The binder covers a patch on a bacterial HIT family protein made up of a helix near the N-terminus, the loop after it with its mix of nonpolar and charged side chains, a neighbouring strand and loop, and the C-terminal tail.

Target sequence: MYIWAMASVFTRIINRELPAKIFHETDEVIVIADHRPKDRVHLLIIPKTEYRNFYETPPAVLSMLDETVKVVADKLGIHNHFRIVVNNGYGQEVDHIHYHFLSNRGAEKLVFKSES

The binder is a 123-residue nanobody with three variable loops, CDR1 to CDR3, numbered sequentially rather than by an antibody scheme.

Starting sequence: QVQLQESGGGLVQAGGSLRLSCTTSGRTSSLELLSWFRQAPGEEREFVGAIDLSTGNLYYADSVKGRFTISRDNAKNTFYLQMNSLKTEDTAVYYCAADDDINTPYPSDYKYWGQGTQVTVSS

The two are predicted to dock like this:
Amino acid sequence: MYIWAMASVFTRIINRELPAKIFHETDEVIVIADHRPKDRVHLLIIPKTEYRNFYETPPAVLSMLDETVKVVADKLGIHNHFRIVVNNGYGQEVDHIHYHFLSNRGAEKLVFKSES
Amino acid sequence: QVQLQESGGGLVQAGGSLRLSCTTSGRTSSLELLSWFRQAPGEEREFVGAIDLSTGNLYYADSVKGRFTISRDNAKNTFYLQMNSLKTEDTAVYYCAADDDINTPYPSDYKYWGQGTQVTVSS
């Protein structure tokens, strides 16, 4: 029996197999709105390569996620007013590493990509 | 407050084509996303494809890419799923679903559902 390697919901979004509000995207990373936001700004910063969690993610990829945090903060104009959270197993709902970017400022600068 | 009604299901031979319709009514002005799902007996509901109603962007499950096409007719408040090159594996009840937010990755996140229409593909 093939165990279908169940592509995470994030990988399916990356492949445009599921819809999402995309804030930022590069060849290596995607930033999307959380579907159940916990703050006025709640973005997910996600590497396109599927690593299960923070613990298993190579340091080079973590560094890229950290740089992406700074890009997001700059786009929102809030370099000194945000939190990042990474849940490792406990509190982690999708087995694909992602950072939560949270703030109560900058929501007026949330402009999501249009594909058309 | 939003009603969805599927139609167009039926029996078709493998390799054939079928077009499903989803008619929307009620307070539809807030809708951002219309999606098609399908469910075979004993299986979970599977995403088929979607249209972002504000941009026209289209999304398809990998299993149907190149065979199925979503379109809409705003004048008729109707959205279509054109299914070509049908396979027996496409046999399922097909559901139209809609939501106010395109950021809706799971079936449980959709606010509105149709009743479903049966598609049966015979060999």

All structures and binding effects described here are predicted by computation, and none has been measured in a laboratory. Each round mutates the best binder so far, called the reference, beginning with the starting design.

## Round 1: Pro105Asn

How would you describe the impact of Pro105Asn on binding?

Result: Negative, by prediction. Pro105 in CDR3 rests against target His35, and with asparagine there the binder cannot be placed reliably. Proline may supply both a nonpolar contact and a backbone restraint that a flexible, polar residue lacks.

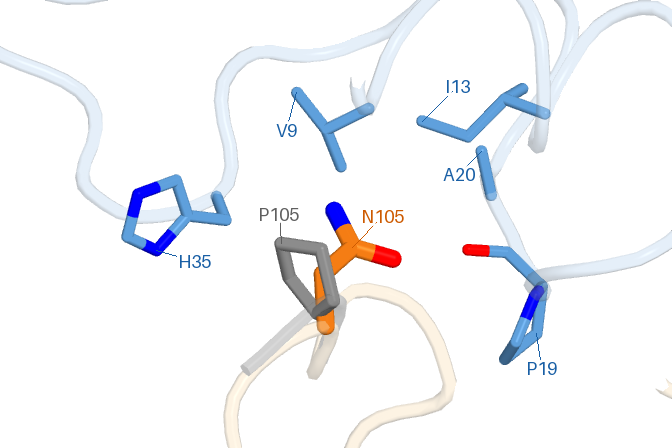
Pro105Asn near target Ile13 and His35, with the old side chain gray, the new one orange and target residues blue. Dashes in these pictures mark polar contacts in a single prediction; only those that persist from model to model count as bonds in the text.

## Round 2: Ile102Glu and Asn103Leu

How should the Ile102Glu, Asn103Leu variant rank against the reference in binding?

Result: Below the reference, as modelled. In CDR3, Ile102 packs against target Lys21, while Asn103 touches target His35 and hydrogen-bonds to the target backbone at Ala33 and Asp34. The variant has no dependable binding geometry. Leucine's side chain cannot form those hydrogen bonds, but either mutation could be responsible.

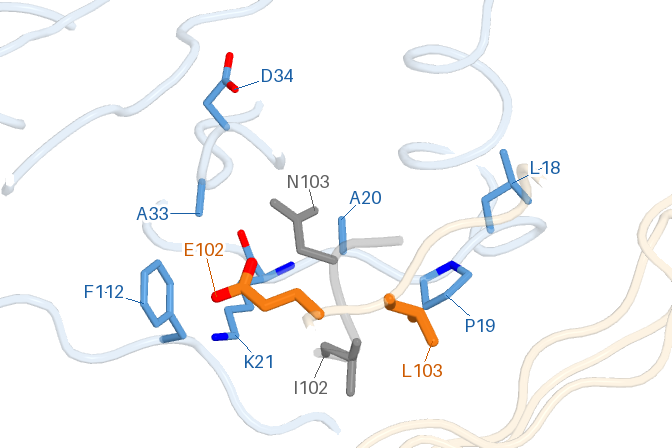
Ile102Glu and Asn103Leu, laid onto the reference pose, near target Lys21, Ala33 and Asp34.

## Round 3: Tyr59Met

Is the Tyr59Met variant worth pursuing for binding?

Result: No, it is predicted to bind worse. Tyr59 in CDR2 lies across target Arg16, Leu18 and Pro19, whereas the methionine variant's placement is uncertain. A thin, flexible chain probably covers this patch less well than a flat aromatic ring.

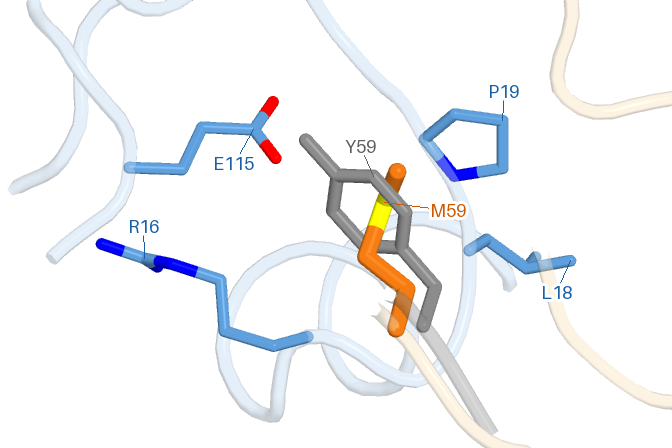
Tyr59Met beside target Arg16, Leu18 and Pro19.

## Round 4: Tyr106Leu

Is binding impaired by Tyr106Leu?

Result: Yes, predicted binding is impaired. Tyr106 in CDR3 contacts Val9 on the target helix, and no clear bound arrangement emerges with leucine. Since leucine is nonpolar, the loss suggests that the reach or shape of the ring matters beyond hydrophobicity.

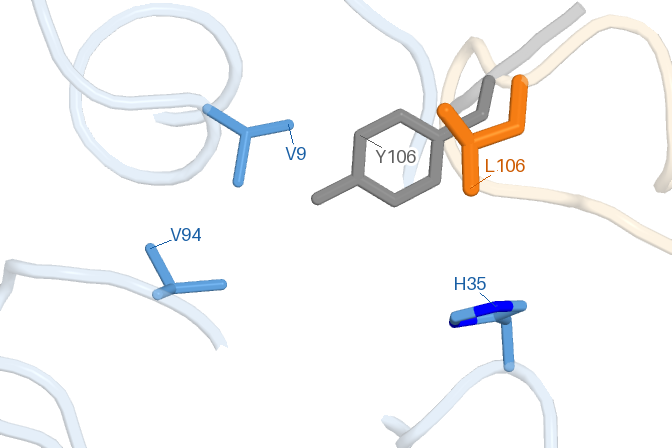
Tyr106Leu near target Val9, His35 and Val94.

## Round 5: Leu33Ile

Could Leu33Ile cost the binder some of its grip on the target?

Result: No, the predicted grip tightens greatly. This CDR1 residue meets target Pro19 both before and after. The new contacts appear in CDR3, where Asp109 now hydrogen-bonds to and packs against target His35. Isoleucine branches closer to the backbone than leucine, which may help CDR3 settle against the target. This variant becomes the reference.

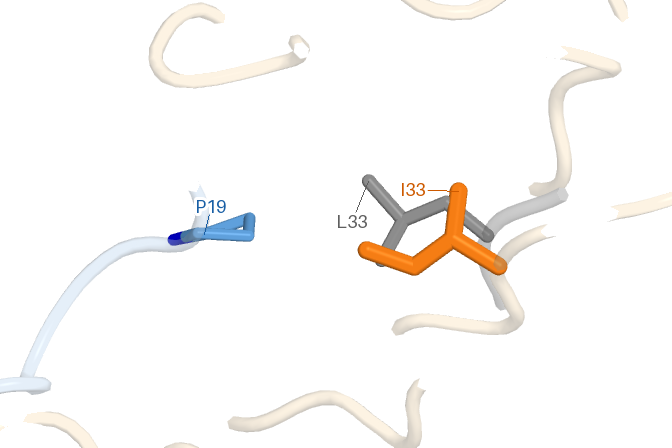
Leu33Ile beside target Pro19.

## Round 6: Tyr59Trp

What impact does Tyr59Trp have on binding?

Result: Negligible, by prediction. Tryptophan covers target Arg16, Leu18 and Pro19 as tyrosine does, so either ring seems to suit this patch. Binder Asn103 gains a hydrogen bond to the backbone of target Lys21, with no evident benefit. The reference keeps Tyr59.

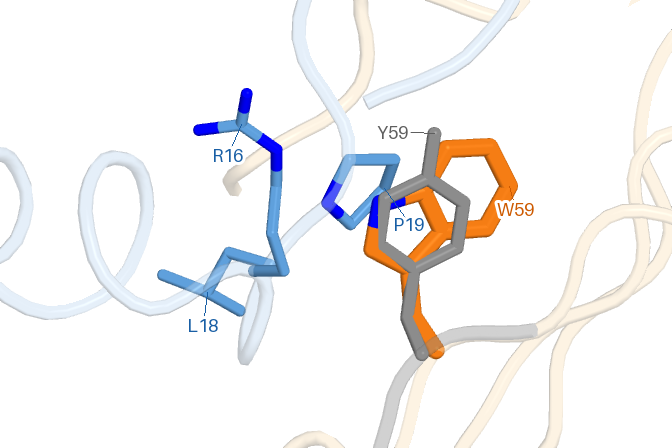
Tyr59Trp beside target Arg16, Leu18 and Pro19.

## Round 7: Tyr106Gly

Where should the Tyr106Gly variant rank against the reference in binding?

Result: Far below the reference, as computed. Binder Tyr106 now touches both Val9 and His35 of the target. Glycine removes the side chain and leaves the complex poorly defined, probably through lost packing and a more flexible CDR3.

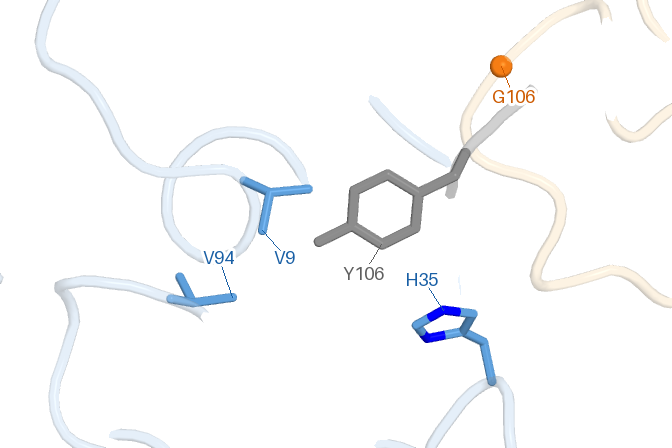
Tyr106Gly near target Val9, His35 and Val94.

## Round 8: Asp101Gln and Pro105Tyr

Is a variant with Asp101Gln and Pro105Tyr worth pursuing?

Result: No, it is expected to bind much worse. In the reference CDR3, Asp101 forms a salt bridge with target Lys21 and Pro105 meets target His35. The variant cannot be positioned with confidence. Glutamine removes the negative charge and tyrosine adds bulk, but this round cannot separate their effects.

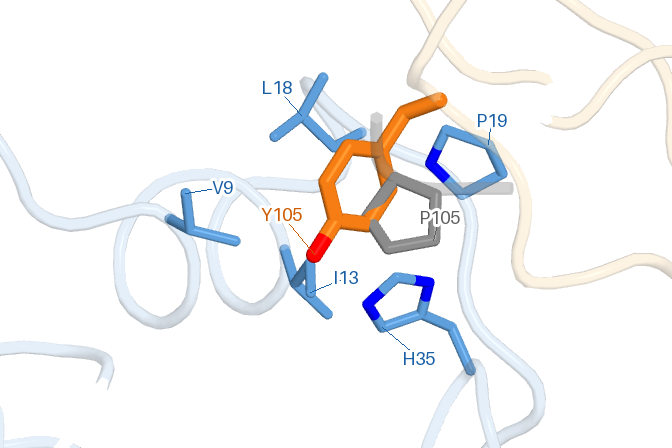
Pro105Tyr near target Val9, Ile13 and His35.

## Round 9: Ile102Lys

Does Ile102Lys impair binding?

Result: Yes, severely, according to the prediction. Binder Ile102 lies against target Lys21, whose long hydrocarbon stem can pack with nonpolar groups. With lysine at this position, no reliable complex emerges. Charge repulsion and the loss of a compact nonpolar side chain are both plausible causes.

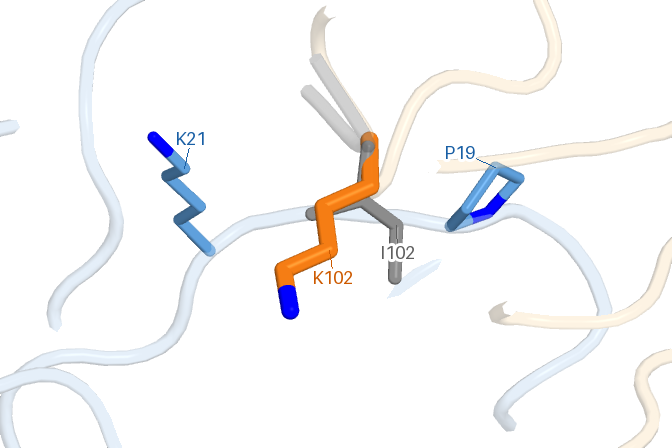
Ile102Lys, laid onto the reference pose, near target Pro19 and Lys21.

## Round 10: Asp109Glu

Could Asp109Glu cost the binder some of its grip?

Result: Yes, the modelled grip loosens sharply. Asp109 in CDR3 hydrogen-bonds to target His35 and packs against it, while the variant's contacts are unresolved. Glutamate keeps the charge but is one carbon longer, suggesting that the exact placement of the carboxylate matters.

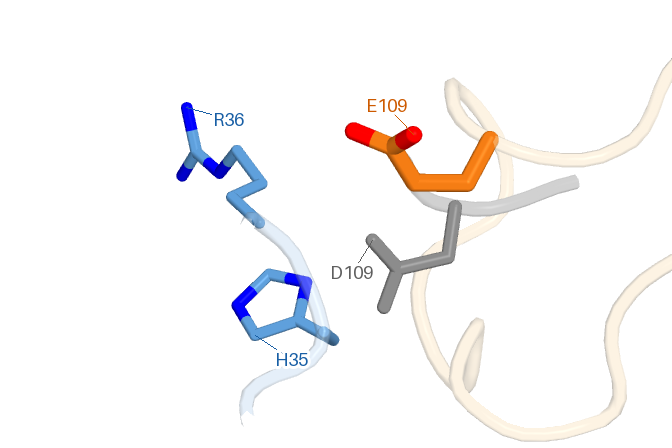
Asp109Glu near target His35 and Arg36.

## Round 11: Tyr59Arg

How would you describe the effect of Tyr59Arg on binding?

Result: Strongly negative, by prediction. The binder loses the ring that covers target Arg16, Leu18 and Pro19, and its position becomes doubtful. As with methionine, aromatic packing is probably missed, and a positive charge beside target Arg16 may add repulsion.

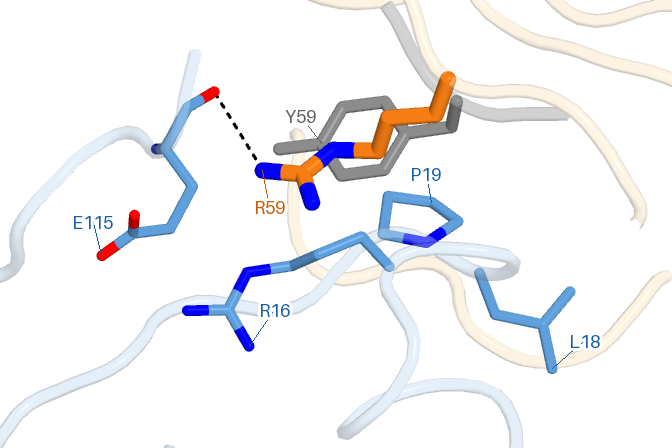
Tyr59Arg near target Arg16, Leu18, Pro19 and Glu115.

## Round 12: Asp52Asn and Tyr59Trp

How should a variant with Asp52Asn and Tyr59Trp rank in binding?

Result: Far below the reference, as modelled. Binder Tyr59 contacts target Arg16, Leu18 and Pro19, but the variant has no trustworthy placement. Tyr59Trp alone is neutral, which points to Asp52Asn or the combination. Asp52 in CDR2 makes no consistent contact with the target, so contacts do not explain the loss.

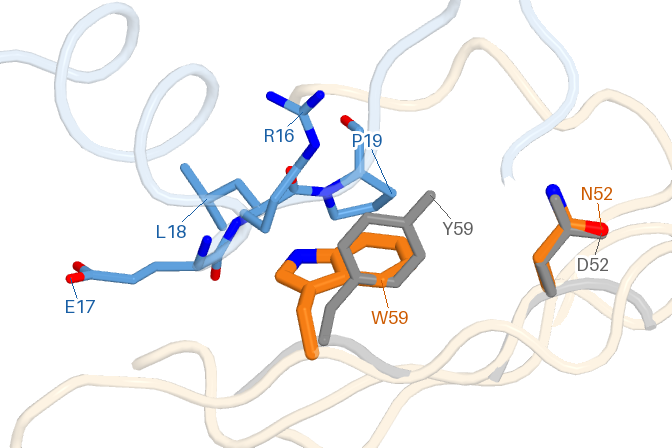
Asp52Asn and Tyr59Trp, laid onto the reference pose, near target Arg16, Glu17, Leu18 and Pro19.

## Round 13: Tyr59Trp and Pro105Tyr

Is the pairing of Tyr59Trp and Pro105Tyr worth pursuing?

Result: No, it is predicted to bind worse. Binder Trp59 keeps tyrosine's contacts, and binder Asn103 again bonds to the backbone of target Lys21. Where binder Pro105 touches only target His35, tyrosine also reaches target Val9, Ile13 and Ala20 and hydrogen-bonds to the target backbone at Ala33. These added contacts do not explain the decline. With Tyr59Trp neutral alone, losing proline's restraint on the loop may cost more than they repay.

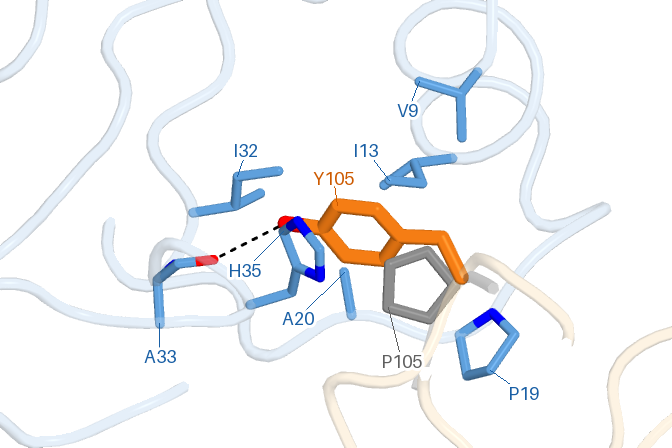
Pro105Tyr among target Val9, Ile13, Ala20, Ala33 and His35.

## Round 14: Tyr59Trp and Pro105Leu

Is binding impaired by Tyr59Trp together with Pro105Leu?

Result: Yes, computed binding is greatly impaired. The complex is too uncertain to show whether binder position 59 still covers target Arg16, Leu18 and Pro19, or position 105 still meets target His35. Pro105Leu is the likelier cause, suggesting that a nonpolar side chain alone cannot replace proline's ring.

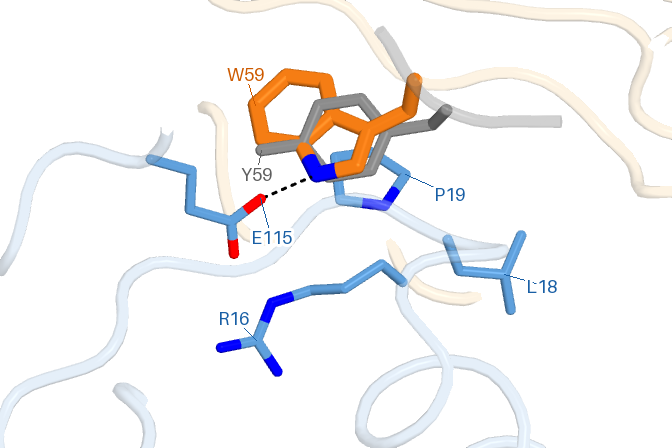
Tyr59Trp near target Arg16, Leu18, Pro19 and Glu115.

## Round 15: Asn57Tyr and Tyr59Trp

Could Asn57Tyr with Tyr59Trp cost the binder some of its grip?

Result: No, the predicted grip becomes much tighter. Asn57 in CDR2 touches target Glu115, and the larger tyrosine spans both Glu115 and Ser116 of the target's tail. Binder Trp59 retains target Arg16, Leu18 and Pro19, while binder Asn103 gains the backbone bond to target Lys21 and loses contact with target His35.

Since Tyr59Trp alone is neutral, the gain probably comes from binder Tyr57 covering more of the tail, though it may need the tryptophan nearby. Both mutations join Leu33Ile in the new reference.

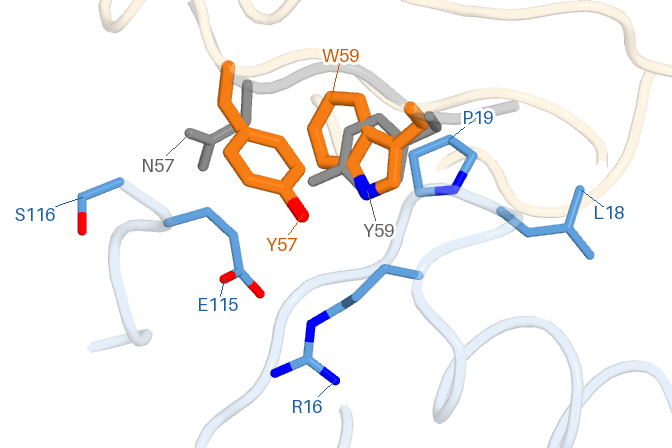
Asn57Tyr and Tyr59Trp with target Arg16, Leu18, Pro19, Glu115 and Ser116.

## Round 16: Trp59Tyr and Ile102Phe

What impact do Trp59Tyr and Ile102Phe together have on binding?

Result: Strongly negative, as computed. Binder Trp59 lies over target Arg16, Leu18 and Pro19, and binder Ile102 against target Lys21, but the variant finds no convincing fit. Tyrosine serves at position 59 in earlier designs, so crowding by phenylalanine is a reasonable suspect, although neither mutation is tested alone on this reference.

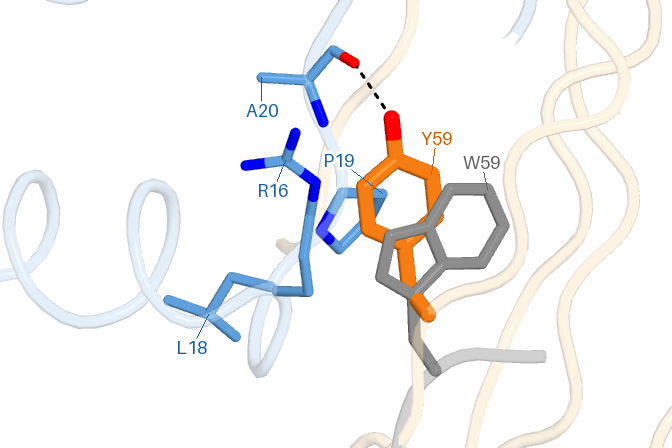
Trp59Tyr near target Arg16, Leu18, Pro19 and Ala20.

## Round 17: Pro105Tyr

How should Pro105Tyr alone rank against the reference in binding?

Result: Far below the reference, by prediction. Binder Pro105 now sits against target Ile13 and His35, and tyrosine leaves the binding geometry unresolved. This isolates the mutation as unfavorable and supports the idea that proline holds CDR3 in a suitable shape.

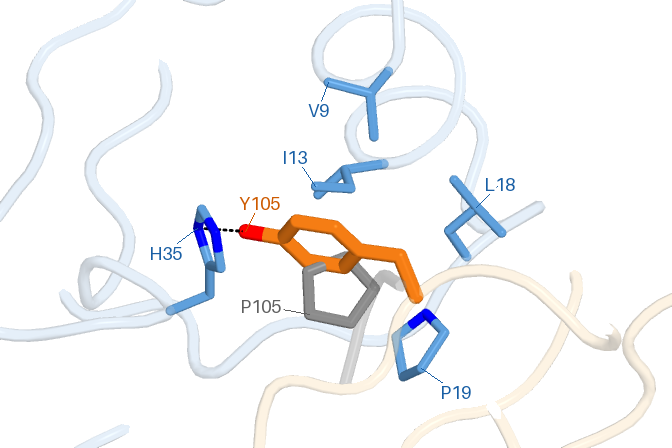
Pro105Tyr near target Val9, Ile13 and His35.

## What this target wants from a binder

The best design comes from round 15 and carries Leu33Ile, Asn57Tyr and Tyr59Trp. It is predicted to bind far better than the start, with moderate confidence in the modelled interface.

Final sequence: QVQLQESGGGLVQAGGSLRLSCTTSGRTSSLEILSWFRQAPGEEREFVGAIDLSTGYLWYADSVKGRFTISRDNAKNTFYLQMNSLKTEDTAVYYCAADDDINTPYPSDYKYWGQGTQVTVSS

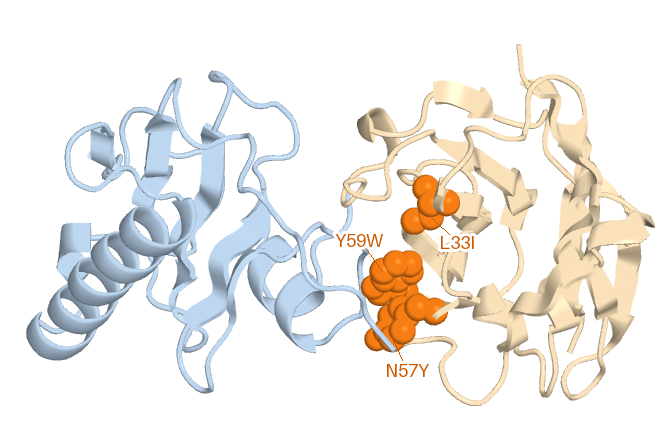
The final complex, with the target pale blue, the binder pale orange and the Leu33Ile, Asn57Tyr and Tyr59Trp side chains as orange spheres.

The predictions favor nonpolar and aromatic cover for the target loop from Arg16 to Pro19. The binder provides it through Ile33, framework Phe47 (never varied) and a ring at position 59, where tyrosine and tryptophan perform alike in direct comparison. For the target's tail, they favor binder Tyr57 alongside Trp59.

In CDR3, they favor rigid Pro105 and aromatic Tyr106 against the target's helix and His35, and the short, acidic Asp109 beside target His35 and Arg36. Acidic Asp101, nonpolar Ile102 and hydrogen-bonding Asn103 of the binder gather around target Lys21, although Asp101 and Asn103 are changed only alongside other mutations.

The predictions argue against methionine or arginine at binder position 59, lysine at 102, smaller nonaromatic residues at 106 and a longer acid at 109. Paired mutations also suggest leaving binder Asp52 alone and avoiding glutamate or phenylalanine at 102. Every tested replacement of binder Pro105 comes with weaker predicted binding, even when the new side chain touches more of the target.